Client: My target is an integron gene cassette protein from bacteria: MPESREQLDAMISPRYGVLPGMREGAFVECCNKPGAMVEIEALIPAYLAGTMWCGAWRFYVIDPDNSVRFVLQTTRADRPKTVKTIIGAMNLISHLGPHKLSLPTGPW

My starting nanobody, numbered sequentially along its chain, is: QVQLVESGGGLVQAGGSLRLSCVVSGSTFSNYWMGWYRQAPGKQRELVAAINDRGSTNYVDSVKGRFTISKDNAKKTVYLQMNSLKPEDTADYFCNLYDFGSTLTGVWGQGTQVTVSS

A model of the two together, with the target as the first chain:
């Protein structure tokens, strides 16, 4: 799959538009509010690199009315955060509260 | 509680400019995401530009270079400067605020009409 930062970025860069988003502190807090839903998107097929499962996952929190989906953003750049390993994904999931989550293996 | 009031719409000839304002009350306006949307008759509402509390901005391709979103946190106001207006920019324009310090529920304004004549 991707062999460089530039190649990975080209595969997952937004094609267009404006993605609503929030930084991690607010994201975690919002995921723990009543009625919040969490969604995980795989941008590329997951793959093994040695013994580590890798990929490109984005995390979203959806407001109670299911009207806006906010992407988790990086703290400094205010751009979508892309989690690149299953360990990174599980670490983040551990902070999001009691959600039933599926970690998709690809953009199917 | 949180309320938004848009203003600044009107009739303008193609090539002209308008500045929309969205004034926010009932929010600390300290950790937020704000989007300007537009809706033409018979079309779905579409996001045009967005800004957050730190001033990070994003635009749809059709308005890049012509529209500028900005903010004044002290006045709790977000602006949309619209230059080089085209007839296809004709729509109702709405602001939508998410105040992350309070609730995960967006608040809409009532809208302000922009009409661009050829």
């Amino acid at each position: 799959m991707p062999e460089s930062r530039e190649q990975l970025d080209a595969m997952i860069s937004p094609r267009y538009g404006v993605l609503p988003g929030m930084r991690e502190g607010a994201f975690v807090e919002c995921c723990n509010k009543p009625g919040a839903m969490v969604e995980i998107e795989a941008l590329i097929p997951a793959y093994l690199a040695g013994t580590m499962w890798c990929g490109a996952w984005r995390f979203y929190v959806i407001d109670p009315d299911n009207s806006v989906r906010f992407v988790l953003q990086t703290t400094r750049a205010d751009r979508p955060k892309t989690v690149k390993t299953i360990i990174g994904a599980m670490n983040l999931i551990s902070h999001l509260g009691p959600h039933k989550l599926s970690l998709p293996t690809g953009p199917w | 509680q949180v309320q938004l009031v848009e203003s600044g719409g009107g009739l303008v000839q193609a090539g002209g400019s308008l500045r929309l304002s969205c004034v926010v009350s009932g929010s600390t306006f300290s950790n937020y995401w704000m989007g300007w949307y537009r809706q033409a008759p018979g079309k779905q509402r579409e996001l045009v530009a967005a800004i957050n509390d730190r001033g990070s901005t994003n635009y749809v391709d059709s308005v890049k270079g012509r529209f500028t979103i900005s903010k004044d946190n002290a006045k709790k106001t977000v602006y949309l400067q619209m230059n080089s207006l085209k007839p296809e920019d004709t729509a109702d324009y709405f602001c939508n605020l998410y105040d992350f310090g309070s609730t995960l529920t967006g608040v809409w304004g009532q809208g302000t009409q922009v009409t661009v004549s050829s």

Where does it sit?

Consultant: On a target surface that includes hydrophobic Val18, Pro20, Met22, Val68 and Phe70, and charged Arg23, Glu29, Asp63 and Asp78. All structures and outcomes here are computed, not measured.

Client: How would tryptophan 33 to leucine in CDR1, with leucine 104 to valine in CDR3, change the interaction? Trp33 touches target Pro20 and Phe70; Leu104 touches target Cys30, Asp63, Pro64 and Phe70.

Consultant: They are predicted to strengthen it, making this the incumbent. Leu33 keeps both partners, while Val104 meets target Glu29 in a shifted pose. Smaller side chains may let the binder settle differently, but neither substitution can be credited alone.

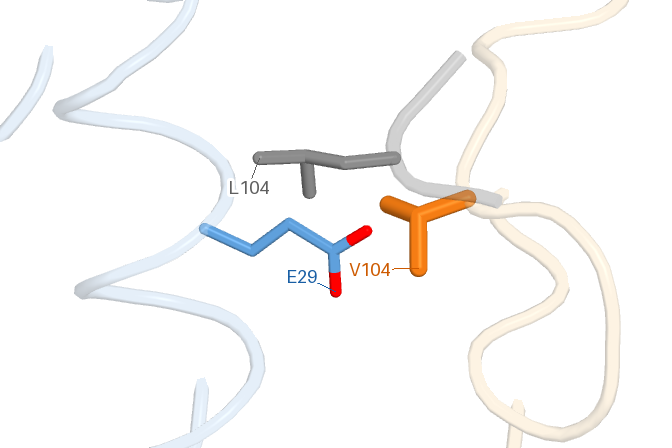
Leucine 104 to valine near target Glu29, with the old side chain gray, the new one orange and the target blue. Throughout, dashed lines are the polar contacts of just the one model drawn; the description keeps to bonds found in a majority of the models.

Client: Does tyrosine 98 to phenylalanine change the hold? This CDR3 residue hydrogen-bonds to target Asp63 and Asn66 and lies against Met22 and Phe70.

Consultant: Yes, the modelled hold is far weaker, with no reliable pose. Only the hydroxyl is removed, so its hydrogen bonds probably matter.

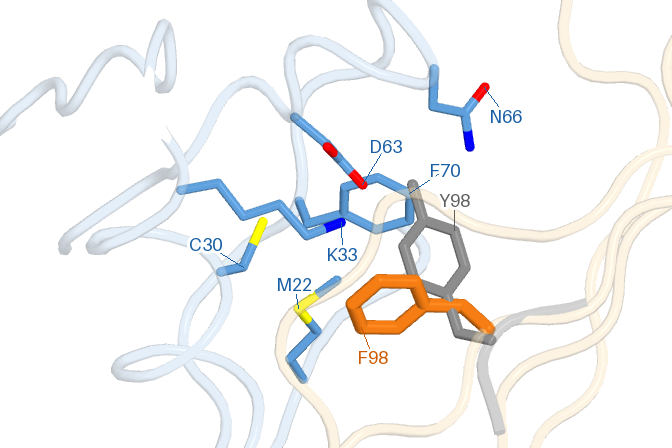
Tyrosine 98 to phenylalanine, overlaid near target Asp63, Asn66 and Phe70.

Client: Should I order asparagine 52 to lysine with arginine 54 to threonine, in CDR2? Asn52 hydrogen-bonds to target Asp78; Arg54 salt-bridges to it and touches target Arg23 and Thr75.

Consultant: Predicted binding is far worse, without a dependable placement. Lysine may sit badly near the target's positive Arg23, though the two effects can't be separated.

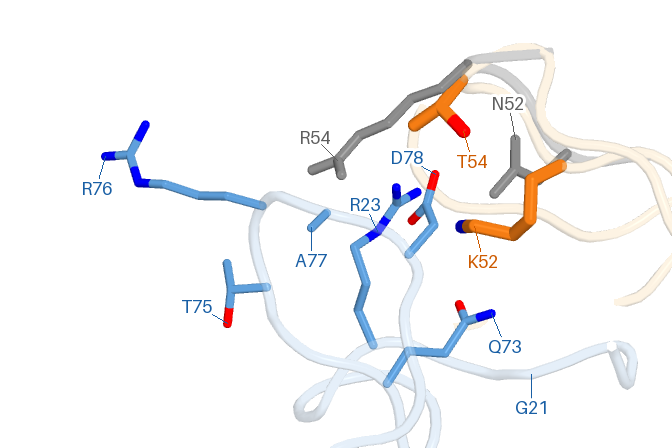
Asparagine 52 to lysine and arginine 54 to threonine, overlaid near target Arg23 and Asp78.

Client: Does arginine 54 to glycine, with valine 104 to phenylalanine, improve or spoil binding? Arg54 pairs with target Asp78, and Val104 touches target Glu29.

Consultant: It is expected to spoil it badly, leaving the pose uncertain. Glycine could loosen the loop, or phenylalanine could crowd the target helix.

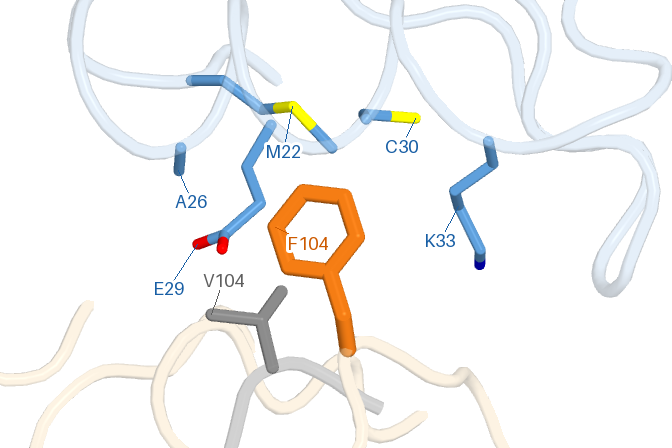
Valine 104 to phenylalanine near target Ala26, Glu29 and Cys30.

Client: Does asparagine 58 to tyrosine undermine the incumbent? This CDR2 residue rests on target Val18.

Consultant: Yes, severely, in the prediction. No convincing pose emerges, perhaps because the ring lacks room against that target loop.

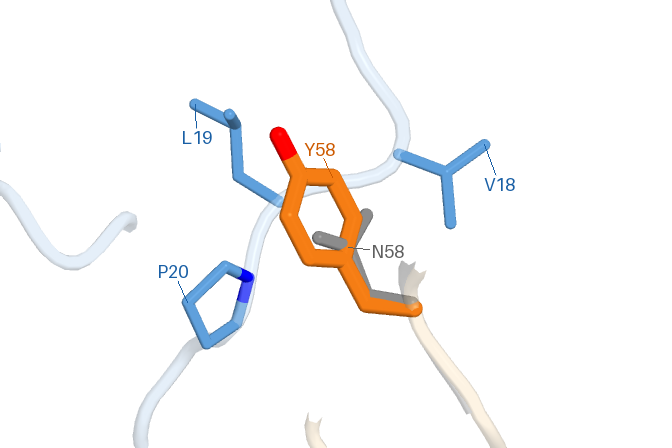
Asparagine 58 to tyrosine, overlaid near target Val18, Leu19 and Pro20.

Client: What would aspartate 53 to glutamate do? Asp53, in CDR2, salt-bridges to target Arg23.

Consultant: It likely wouldn't change predicted binding, so the incumbent stays. The bridge survives, and binder Asn58 gains a hydrogen bond to the target's Leu19 backbone. Either acid seems to reach.

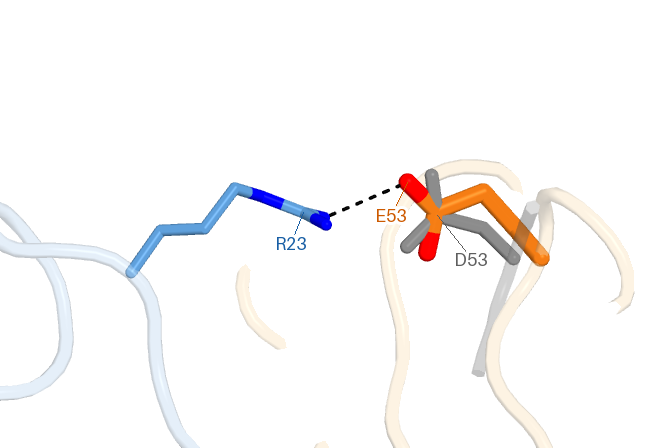
Aspartate 53 to glutamate beside target Arg23.

Client: If we swap asparagine 52 to tyrosine, replacing the residue that hydrogen-bonds to target Asp78, is the hold different?

Consultant: Yes, it is predicted to hold better and becomes the incumbent. Tyr52 packs against target Gln73 and Asp78 and hydrogen-bonds to Gln73 and the Gly21 backbone. A long ring with a polar tip apparently spans this gap. Binder Val104 and Trp108 also gain hydrogen bonds.

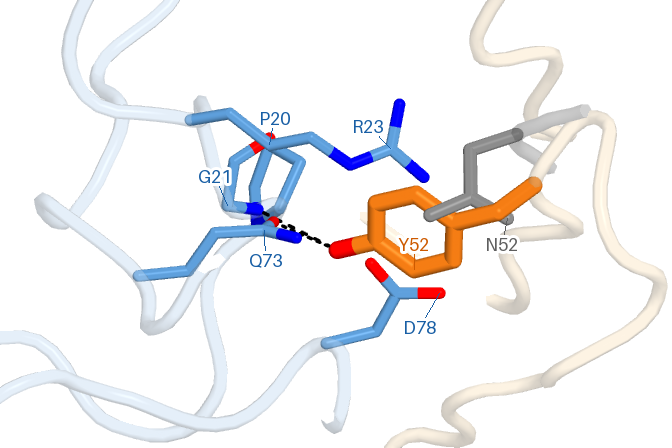
Asparagine 52 to tyrosine among target Gly21, Gln73 and Asp78.

Client: Is serine 56 to asparagine better or worse? Ser56, in CDR2, hydrogen-bonds to target Asp78.

Consultant: Worse; computed binding drops. Asn56 keeps that bond and adds packing on the same residue, so the contacts don't explain the loss.

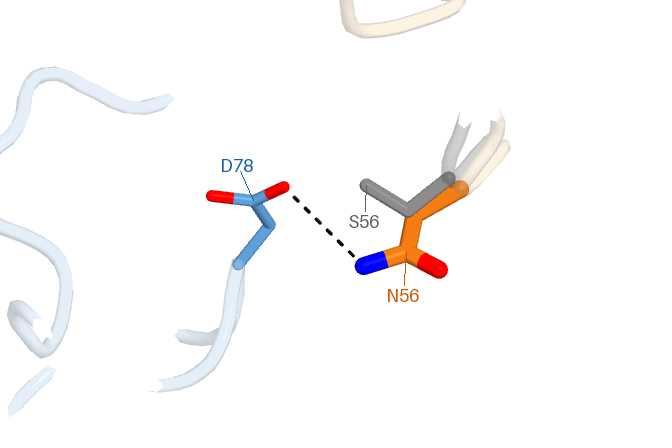
Serine 56 to asparagine beside target Asp78.

Client: Does glycine 106 to serine tend to help or harm? Its backbone, in CDR3, hydrogen-bonds to target Asn66.

Consultant: The predicted harm is large, and no trustworthy pose remains. The loop may need glycine's flexibility or its lack of a side chain.

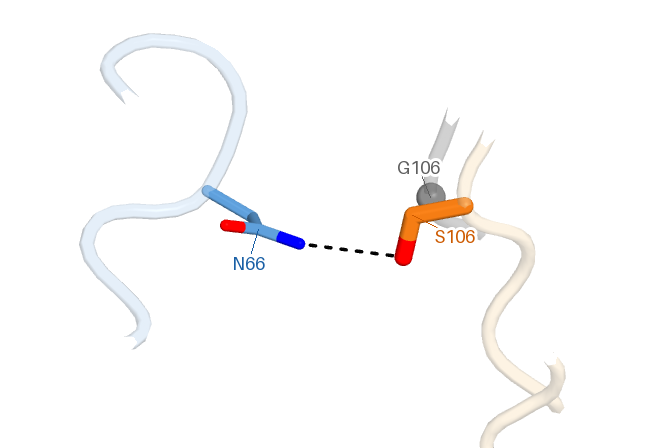
Glycine 106 to serine near target Asn66.

Client: Does phenylalanine 29 to serine undercut what we have? This CDR1 residue has no consistent target contact.

Consultant: No, it is predicted to build on it, and this design becomes the incumbent. Ser29 makes no steady contact either, and binder Tyr98 loses its packing on target Met22. The contacts offer no explanation; an indirect effect on loop shape is possible.

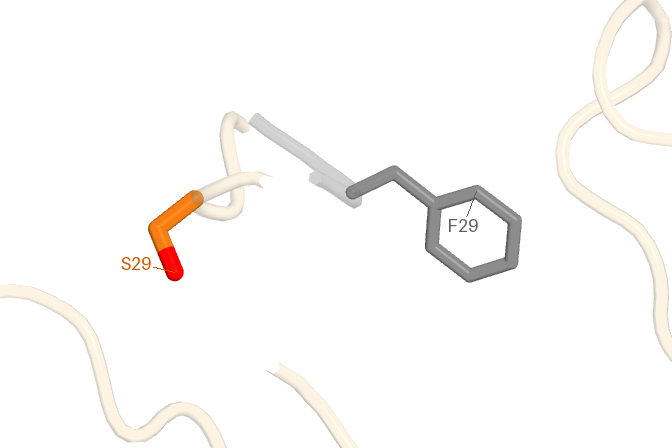
Phenylalanine 29 to serine, with no target residue close enough to draw.

Client: How would tyrosine 52 to leucine affect things? Tyr52 now bonds to the target's Gly21 backbone and leans on Asp78.

Consultant: It would greatly weaken modelled binding, with no settled pose. Leucine is shorter and cannot make that side-chain hydrogen bond, which may be why.

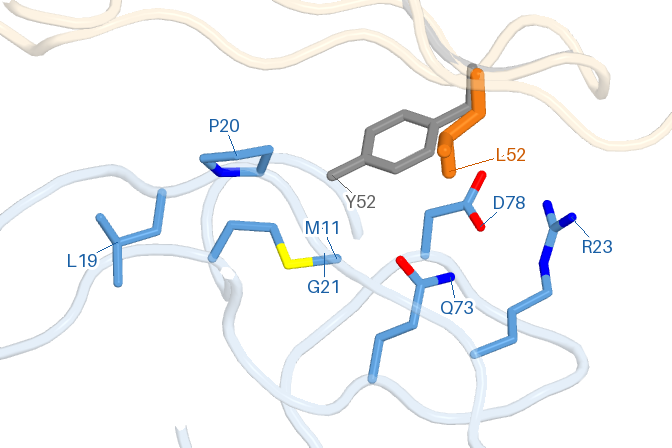
Tyrosine 52 to leucine, overlaid near target Gly21 and Asp78.

Client: Does tyrosine 52 to serine, at those same contacts, hold any differently?

Consultant: Yes, it loses much of its predicted hold. Ser52 hydrogen-bonds to target Asp78 but no longer reaches Gly21. A hydroxyl without the ring's reach and packing seems insufficient.

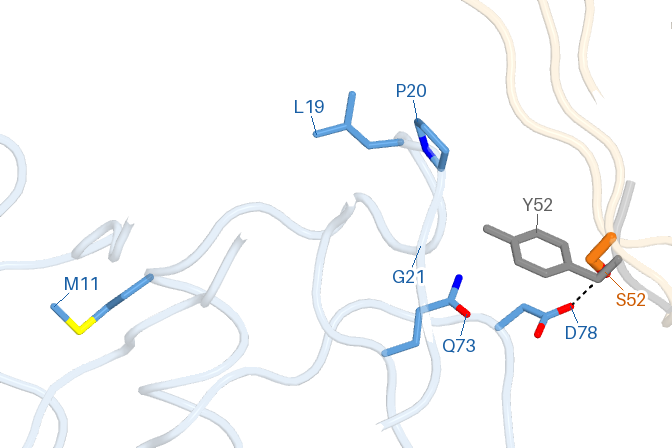
Tyrosine 52 to serine near target Gly21 and Asp78.

Client: Is arginine 54 to serine worth ordering? Arg54 salt-bridges to target Asp78 and bonds to the Thr75 and Arg76 backbones, close to the target's Arg23.

Consultant: Predicted binding is about the same, so the incumbent stands. Ser54 only grazes target Asp78, while binder Tyr52 shifts its packing to target Gln73. Relieving repulsion from Arg23 may offset the lost bonds.

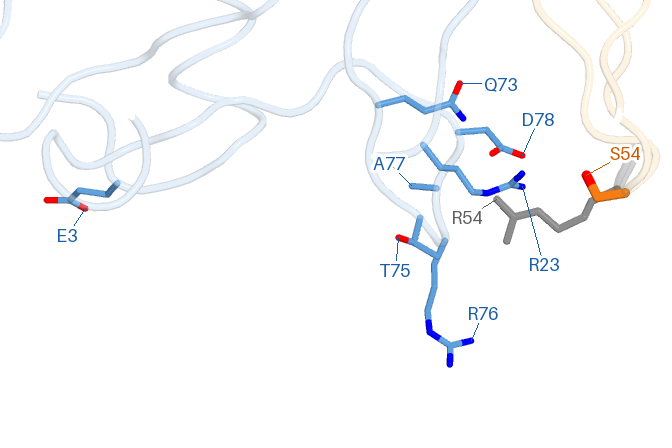
Arginine 54 to serine near target Arg23, Thr75, Arg76 and Asp78.

Client: Does phenylalanine 100 to tyrosine improve or spoil things? Phe100, in CDR3, packs against target Met22 and Ala26.

Consultant: It tends to spoil computed binding. Tyr100 keeps both contacts, and a few appear elsewhere, but its hydroxyl finds no target partner, which could be costly on a nonpolar patch.

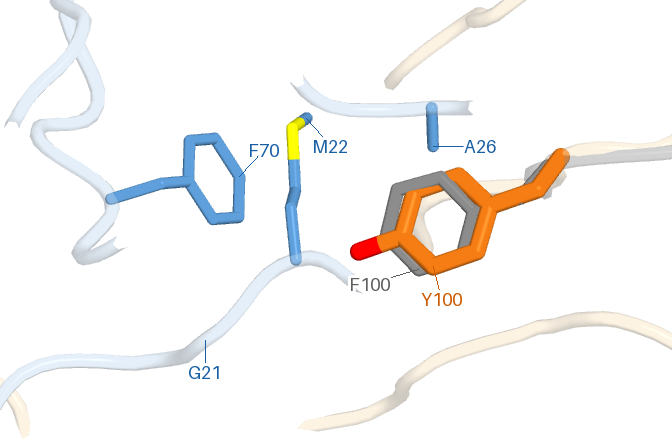
Phenylalanine 100 to tyrosine against target Met22 and Ala26.

Client: Does tyrosine 52 to isoleucine, at the contacts with target Gly21 and Asp78, undermine the incumbent?

Consultant: Yes, heavily; the prediction finds no credible pose. As with leucine, hydrophobic bulk alone seems a poor fit for these polar partners.

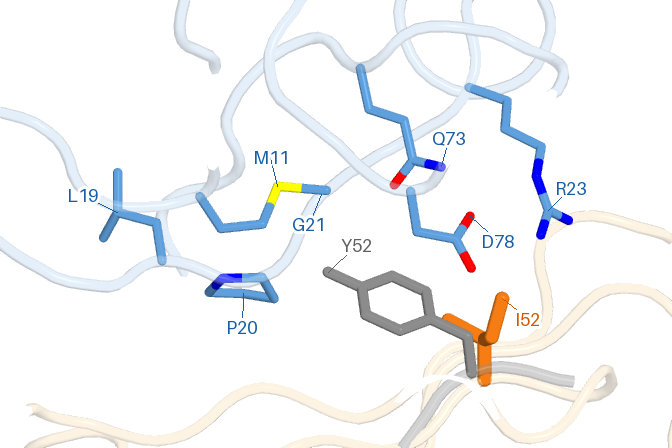
Tyrosine 52 to isoleucine, overlaid near target Gly21 and Asp78.

Client: How would tyrosine 98 to tryptophan change the interaction? Tyr98 hydrogen-bonds to target Asp63 and Asn66 and packs against both, plus Val68 and Phe70.

Consultant: It is expected to weaken it sharply. Trp98 retains the packing but loses both hydrogen bonds, again pointing to the hydroxyl.

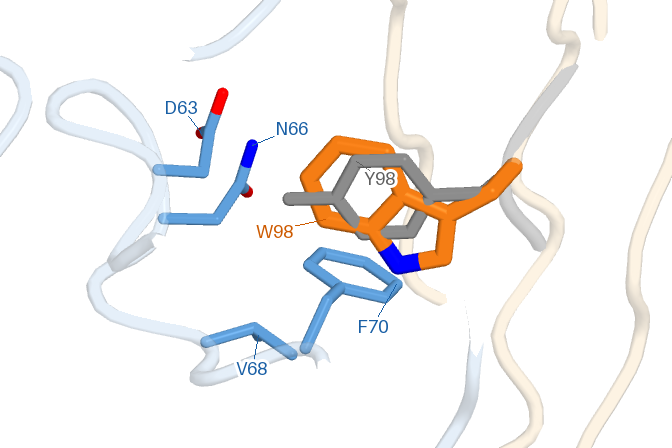
Tyrosine 98 to tryptophan among target Asp63, Asn66, Val68 and Phe70.

Client: What happens to the hold with tyrosine 98 to arginine and valine 107 to isoleucine? Tyr98 has those same partners; Val107, in CDR3, only brushes target Asn66.

Consultant: The predicted hold falls steeply, with no clear pose. Arginine could in principle pair with target Asp63 but may not replace the ring's fit. Isoleucine's share is unknown.

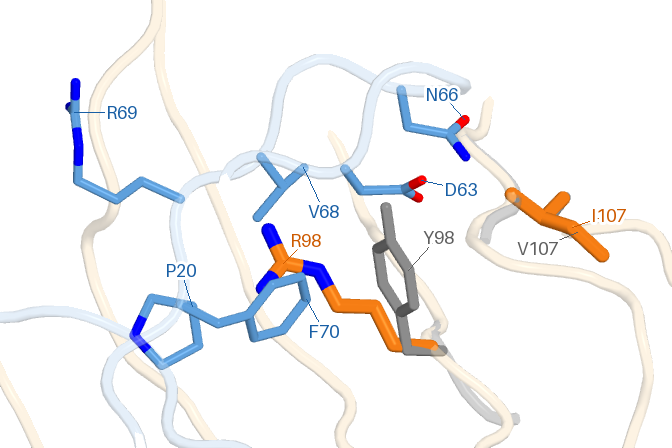
Tyrosine 98 to arginine and valine 107 to isoleucine, overlaid near target Asp63, Asn66 and Phe70.

Client: Is tyrosine 98 to lysine with phenylalanine 100 to aspartate better or worse? Tyr98 bonds to target Asp63 and Asn66; Phe100 covers target Met22 and Ala26.

Consultant: Far worse in the model, which cannot place the binder reliably. Both substitutions put charges against partly hydrophobic surface, and either could be responsible.

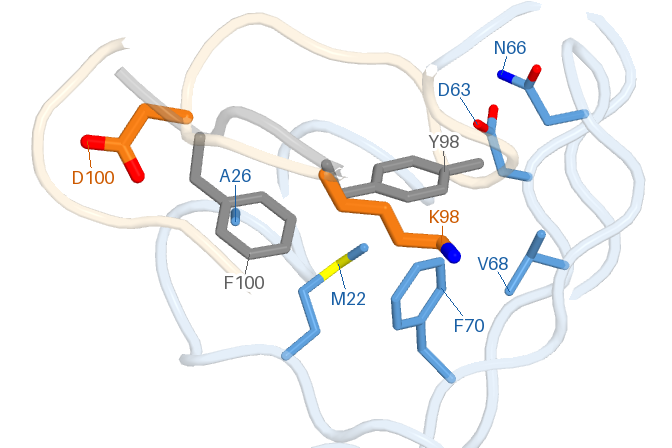
Tyrosine 98 to lysine and phenylalanine 100 to aspartate, overlaid near target Met22, Ala26 and Asp63.

Client: Does tyrosine 98 to methionine with threonine 103 to phenylalanine help or harm? Tyr98 bonds to target Asp63 and Asn66; Thr103, in CDR3, just skims target Glu29.

Consultant: Predicted binding suffers greatly, and the pose is unresolved. Methionine lacks both ring and hydroxyl, though the added phenylalanine may contribute too.

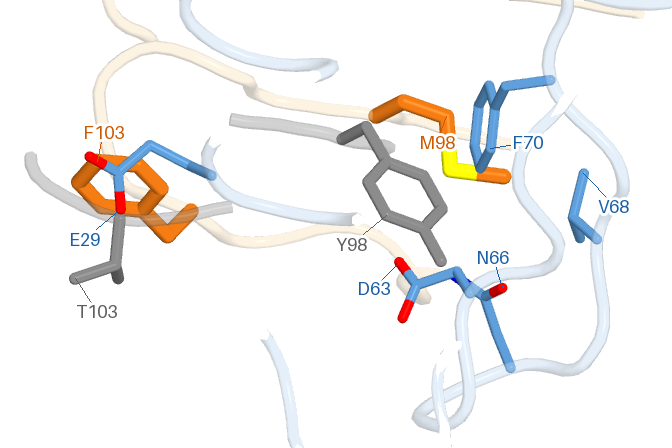
Tyrosine 98 to methionine and threonine 103 to phenylalanine near target Glu29, Asp63 and Asn66.

Client: Which design is best overall?

Consultant: The one carrying Ser29, Leu33, Tyr52 and Val104: QVQLVESGGGLVQAGGSLRLSCVVSGSTSSNYLMGWYRQAPGKQRELVAAIYDRGSTNYVDSVKGRFTISKDNAKKTVYLQMNSLKPEDTADYFCNLYDFGSTVTGVWGQGTQVTVSS

Its predicted binding is far better than the start's, with moderate confidence in the interface.

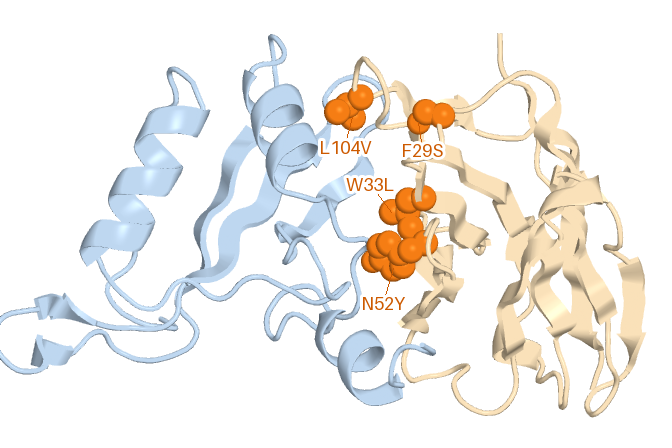
The final complex, target pale blue and binder pale orange, with side chains that differ from the start as orange spheres.

Client: What does this target want from a binder?

Consultant: The predictions favor two tyrosines that both pack and hydrogen-bond: Tyr98 at target Asp63, Asn66, Val68 and Phe70, and Tyr52 between target Gly21 and Asp78. They favor nonpolar Phe100 over target Met22 and Ala26, and the pairing of Leu33, on target Pro20 and Phe70, with Val104, on the helix around Glu29. Either acid at binder position 53 suits target Arg23, position 54 accepts arginine or serine, and serine at 29 seems to help indirectly.

They disfavor replacing either tyrosine, adding a hydroxyl to Phe100, or enlarging Ser56, Asn58 or Gly106.